Engineer: The surface our antibody Fv covers takes in a helix, neighboring strands and the loops around them. It belongs to UPF0201 protein DPC56_05035, from Methanobacteriales.

The target is: MECEVKIKTRINATENPRKVLESVLNIFPKIEIKETDNLIQGGGGIEVLEELRESLEERRIRSTARKILYENRIGLKTTFYLNKQAAFIGKVNILEEEISPLGDIKVELISENLKEVIDWLAPKIEDEPQSN

The starting design is: VH: QVQLQESGPGLVKPSQTLSLTCSFSGFSLSSPFNGVGWIRQPSGKGLEWLAHITSKDVKYYNPSLKSRLTISKDTSKNQVSLKITSVTAADTAVYFCARIYILLVGMDSWGQGTLVTVSS VL: DIQMTQSTSSLSASVGDRVTITCRASQSSKHFLNWYQQKPGKAVKLLIYWISRLESGVPSRFSGSGSGTDYTLTISSLQQEDFATYFCQQFLNDLYTFGQGTKLEIK

Analyst: That surface mixes nonpolar side chains with charged ones. Binder residues carry VH or VL here, residues without a chain label are the target's, and numbering runs sequentially along each chain. All the structures and effects are model predictions, untested by experiment.

Engineer: The first mutant is VL F32M + VL F91M. VL F32 rests on L21, E22 and L25 of the target helix, and VL F91 on R18. What happens?

Analyst: Predicted binding is about the same, so the starting sequence remains the working design. VL M32 keeps only E22, VL M91 still meets R18, and VL D94 gains a hydrogen bond to N16. Flexible, nonpolar methionine seems an adequate substitute for this pair of rings.

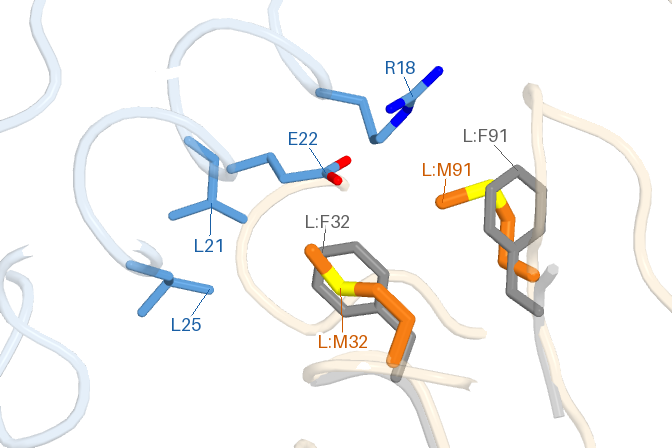
VL F32M + VL F91M near R18, L21, E22 and L25, with old side chains gray, new ones orange and target residues blue. Only one of the repeated predictions is pictured each time, with dashes for its possible hydrogen bonds; only those that persist from model to model count as bonds in the text.

Engineer: In CDR-L2, VL R53 forms a salt bridge with E32 and hydrogen-bonds to the backbone of P29 and I31. What about VL R53K?

Analyst: It is expected to make little difference and is not kept. Lysine retains the salt bridge without the backbone bonds, suggesting that charge matters more.

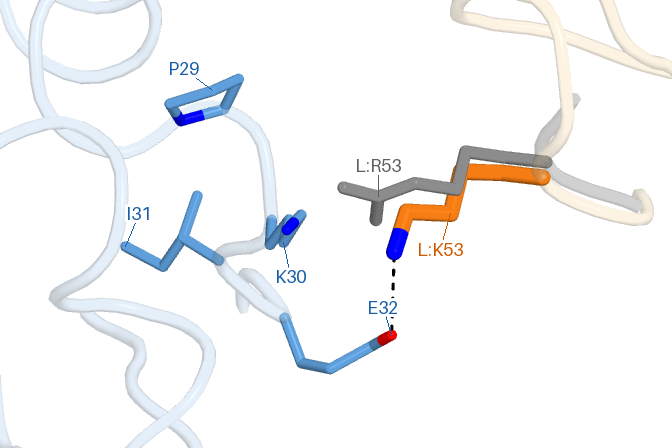
VL R53K beside P29, I31 and E32.

Engineer: Take VH P32E + VH F33Y + VH L103R. In CDR-H1, the proline grazes P17 and the phenylalanine contacts I11, while the CDR-H3 leucine meets L21.

Analyst: This is predicted to weaken binding. VH E32 only skims the target, VH Y33 bonds to the backbone of T36 and N38, and VH R103 pairs with E35, but VL F32 loses L21. The new polar contacts may not repay the lost nonpolar packing.

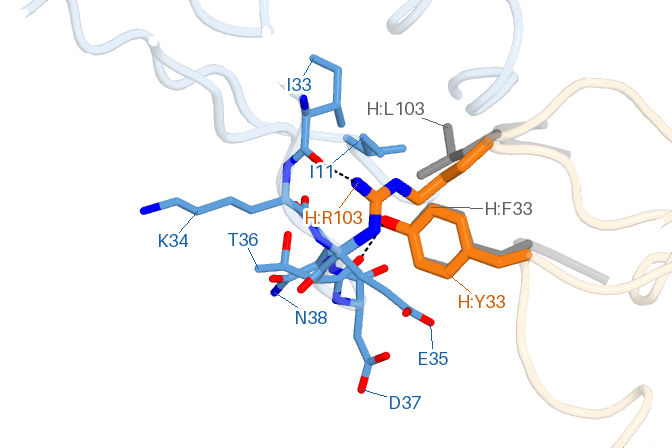
VH F33Y + VH L103R near I11, E35, T36 and N38.

Engineer: And VH L103N + VL F32Q + VL F91Y? Together, the old residues cover R18, L21, E22 and L25.

Analyst: That is expected to hurt badly, and no reliable binding arrangement emerges. Polar amides probably suit the helix's leucines poorly, though no single change can be blamed.

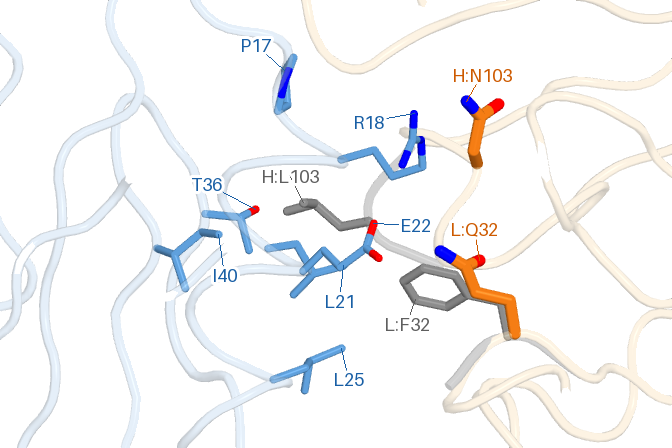
VH L103N + VL F32Q laid onto the earlier design's pose, near L21, E22 and L25.

Engineer: VH V105, in CDR-H3, lies against R18. How does VH V105G fare?

Analyst: Weaker binding is predicted. Glycine makes no lasting contact, and VL F32 loses L25. The valine may both cover the arginine's nonpolar stem and steady the nearby packing.

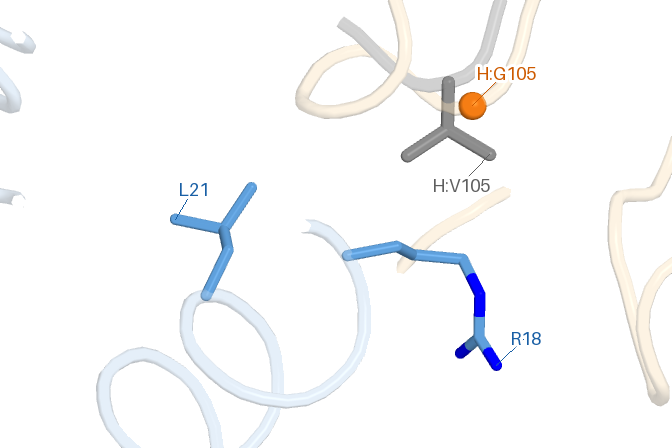
VH V105G beside R18 and L21.

Engineer: Consider VH I102V + VL F32Y + VL R53W. The isoleucine touches P17 and R18, the phenylalanine the helix, and the arginine P29, I31 and E32.

Analyst: The combination is predicted to weaken binding sharply. The Fv cannot be placed with confidence, so there are no new contacts to explain why.

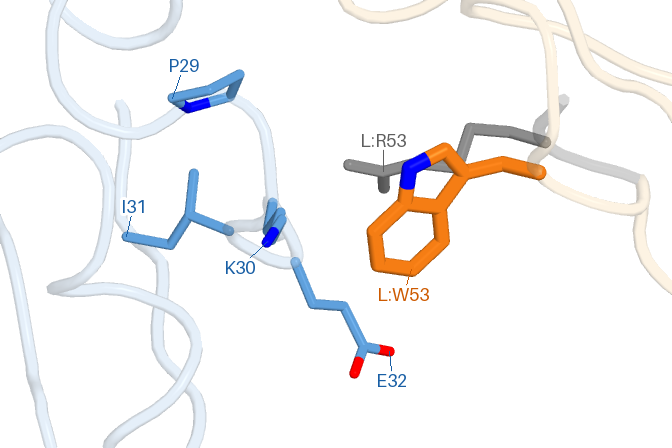
VL R53W beside P29, I31 and E32.

Engineer: What about VL F32Y + VL R53V, changing those same partners of the helix and E32 while leaving VH alone?

Analyst: This too is expected to hurt greatly, again with no dependable pose. Both mutants remove the charge facing E32 and add a hydroxyl near the leucines. Either could be responsible.

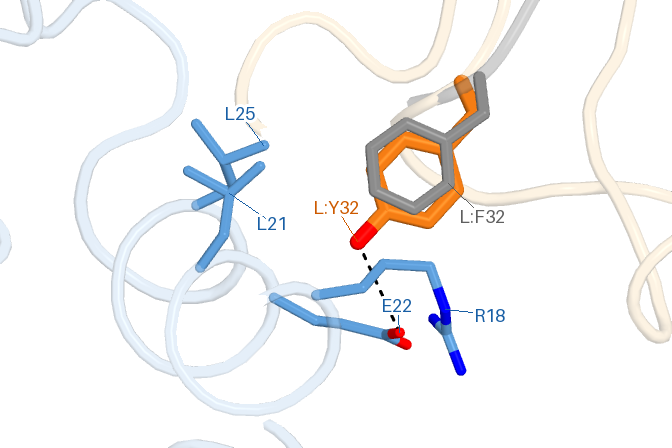
VL F32Y among R18, L21, E22 and L25.

Engineer: Next is VH L103M + VL H31M + VL D94E. The leucine meets L21, the histidine touches L25 and hydrogen-bonds to N26, and the aspartate pairs with R18.

Analyst: Binding is predicted to weaken. VH M103 lies on I33, E35 and I40, and VL E94 keeps the salt bridge. VL M31 holds L25 but drops the N26 bond, while VL F32 loses L21. Those losses are plausible causes.

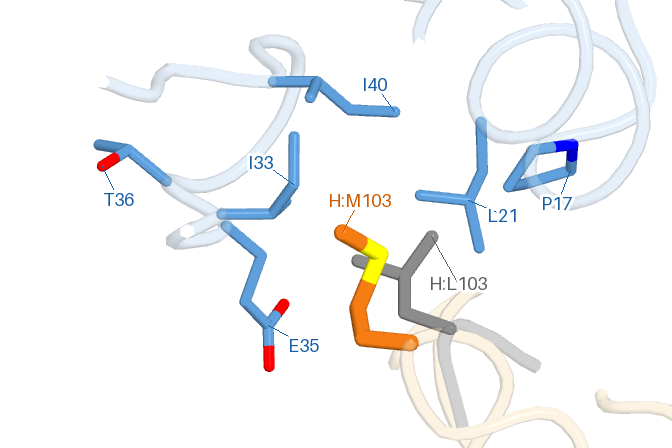
VH L103M near L21, I33, E35 and I40.

Engineer: How about VH L104Q + VL Y96F, in CDR-H3 and CDR-L3? Neither old residue consistently touches the target.

Analyst: The pair is expected to help, and it enters the working design. Neither new residue has a steady target contact either, so contacts don't explain the gain. An effect on loop shape is possible.

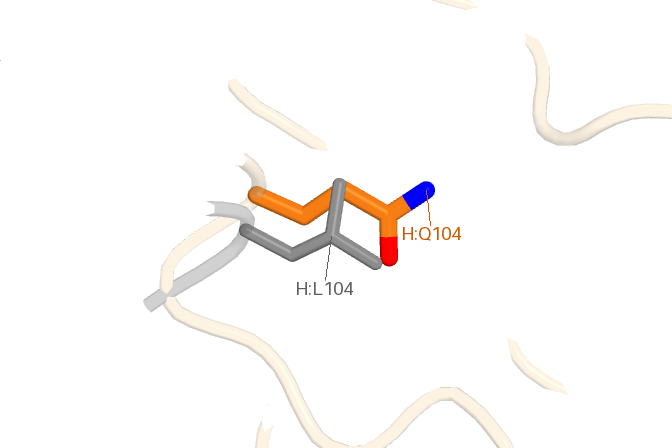
VH L104Q, with no target residue close enough to draw.

Engineer: In this working design, VL F32 sits on L21 and L25. What does VL F32G do?

Analyst: It is predicted to weaken binding severely, leaving no credible pose. This change stands alone, so it suggests that the helix needs a substantial nonpolar side chain here, which the earlier methionine could still supply.

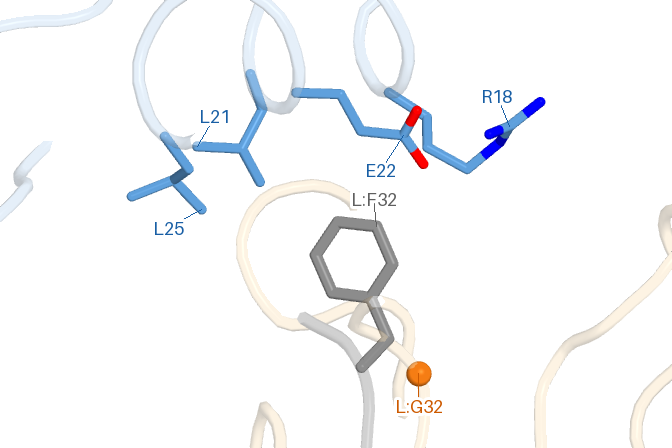
VL F32G facing L21 and L25.

Engineer: And VH L103Y + VL F91W? The leucine now contacts I33, E35 and I40, and the phenylalanine still meets R18.

Analyst: These are expected to hurt. VH Y103 keeps that packing and adds backbone bonds to T36 and L39, while VH F33 shifts from E35 to T36. VL W91 stays on R18, but VL D94 loses its salt bridge there. The larger rings may displace their neighbors.

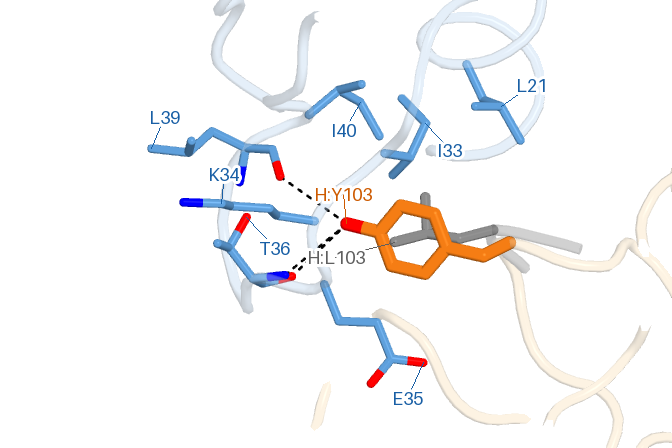
VH L103Y near I33, E35, T36, L39 and I40.

Engineer: Take VH F33R + VL W50M + VL R53L. The phenylalanine touches I11, E35 and D37, the tryptophan L21, L25 and I33, and the arginine P29, I31 and E32.

Analyst: Much weaker binding is predicted, with no trustworthy placement. Giving up aromatic packing along with the partner for E32 is a likely cause, but the effects can't be separated.

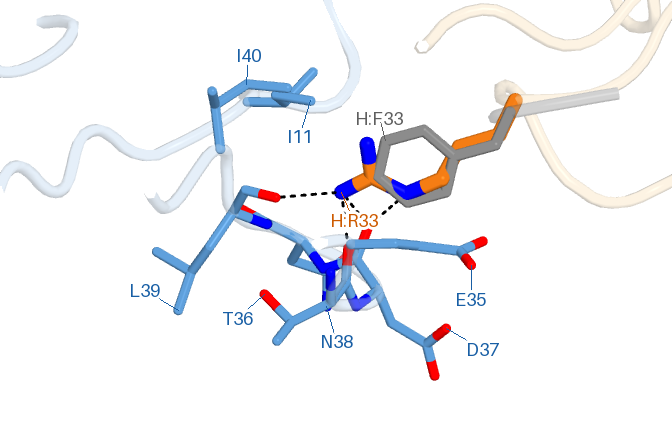
VH F33R near I11, E35 and D37.

Engineer: VH K56, in CDR-H2, hydrogen-bonds to the backbone of A13 and E15. What follows from VH K56D?

Analyst: Predicted binding hardly moves, and the lysine stays. Aspartate makes no steady contact, so those bonds probably contribute little, perhaps because water replaces them easily.

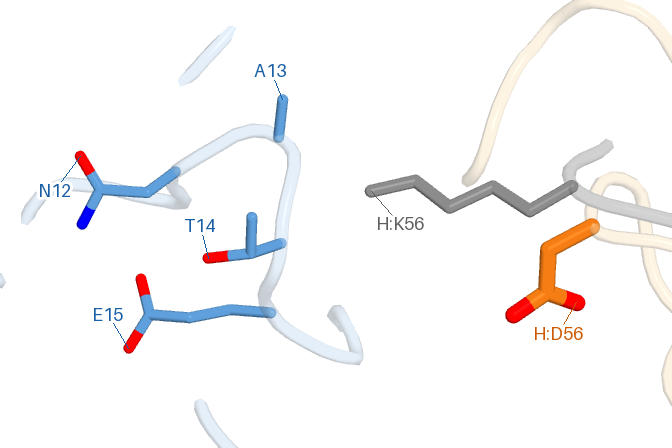
VH K56D beside A13 and E15.

Engineer: VH P32 brushes P17 and D37. What about VH P32I?

Analyst: That is predicted to strengthen binding and is carried forward. Isoleucine settles against I11 and P17, apparently covering a nonpolar patch that proline, and the earlier glutamate, hardly engage.

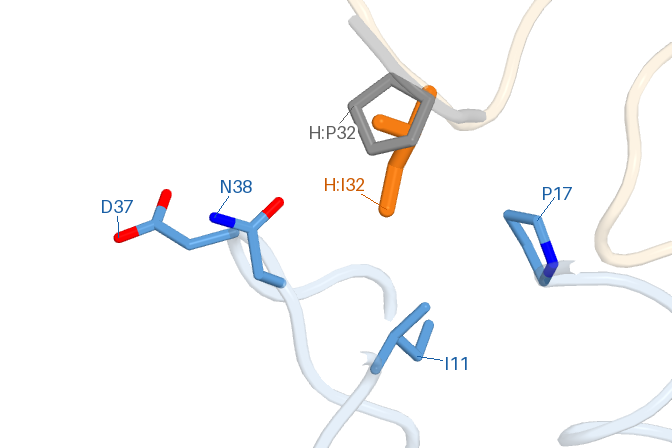
VH P32I beside I11, P17 and D37.

Engineer: Now consider VH F33G + VH I102Y + VH L103I. The phenylalanine contacts I11, E35, T36 and D37, the isoleucine P17 and R18, and the leucine I33 and E35.

Analyst: No clear difference is expected, so the working design stands. VH G33 and VH I103 make only glancing contact, while VH Y102 spans I11, P17, R18 and I40 and bonds to the T36 backbone. VL F32 trades L21 for R18, and VH K56 loses E15. The new ring may compensate for the one removed.

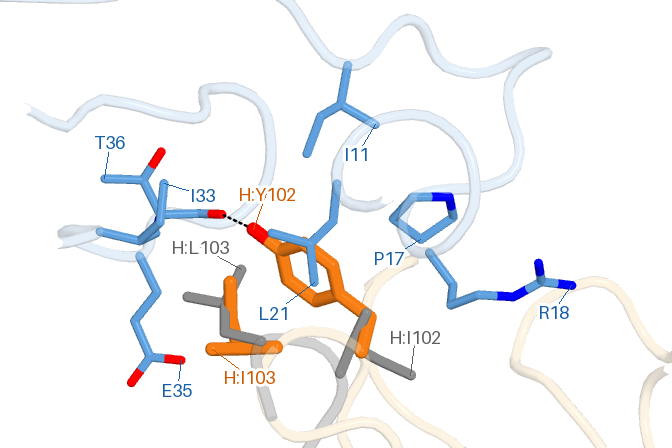
VH I102Y + VH L103I near I11, P17, R18, I33 and T36.

Engineer: What of VH G35A + VH G106A + VL F91V? The glycines, in CDR-H1 and CDR-H3, have no regular target contact, and the phenylalanine lies on R18.

Analyst: Together they are expected to help, and all are kept. None of the new residues steadily touches the target, but VL F32 gains R18 and VL D94 bonds to N16. The alanines may stiffen the loops and the valine may make room, though none can take individual credit.

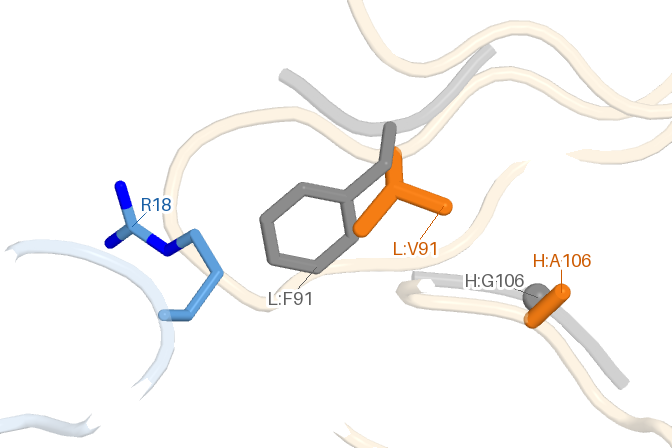
VL F91V + VH G106A near R18.

Engineer: Which design comes out best overall?

Analyst: The one carrying VH P32I + VH G35A + VH L104Q + VH G106A + VL F91V + VL Y96F. Its interface is modelled confidently, and it is predicted to bind far better than the start.

Its sequence is: VH: QVQLQESGPGLVKPSQTLSLTCSFSGFSLSSIFNAVGWIRQPSGKGLEWLAHITSKDVKYYNPSLKSRLTISKDTSKNQVSLKITSVTAADTAVYFCARIYILQVAMDSWGQGTLVTVSS VL: DIQMTQSTSSLSASVGDRVTITCRASQSSKHFLNWYQQKPGKAVKLLIYWISRLESGVPSRFSGSGSGTDYTLTISSLQQEDFATYFCQQVLNDLFTFGQGTKLEIK

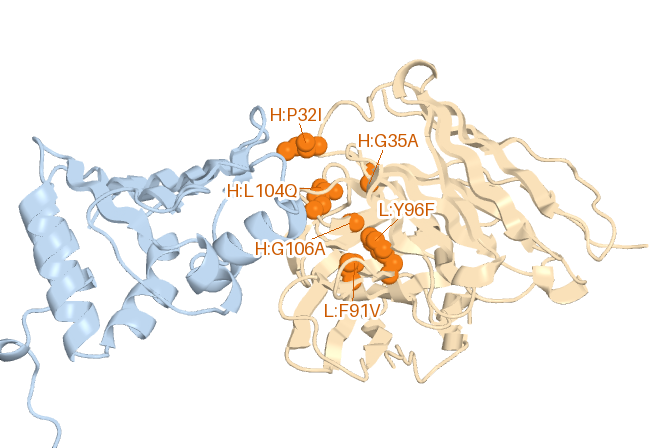
The whole final complex, with the target pale blue, the binder pale orange and side chains that differ from the start as orange spheres.

Engineer: So what does this target want from a binder?

Analyst: The predictions favor nonpolar cover for L21 and L25, supplied by VL F32 and VL W50, with VH V105 against R18. Hydrophobic VH I32, VH F33 and VH I102 cover the I11 and P17 patch, VH L103 lies on I33 and E35, and VH Y101 hydrogen-bonds to E35.

Around that core, they favor a positive side chain at VL 53 for E32, a negative one at VL 94 for R18, and a hydrogen-bonding partner for N26 at VL 31, although the evidence for these comes mostly from combined changes. Loop positions without direct contact can also help.

They disfavor glycine at VL 32 or VH 105, and combinations that make VL 32 more polar, remove the charge at VL 53, or put arginine or tyrosine at VH 103. Extra hydrogen bonds are no assurance of stronger predicted binding when existing contacts on the helix are lost.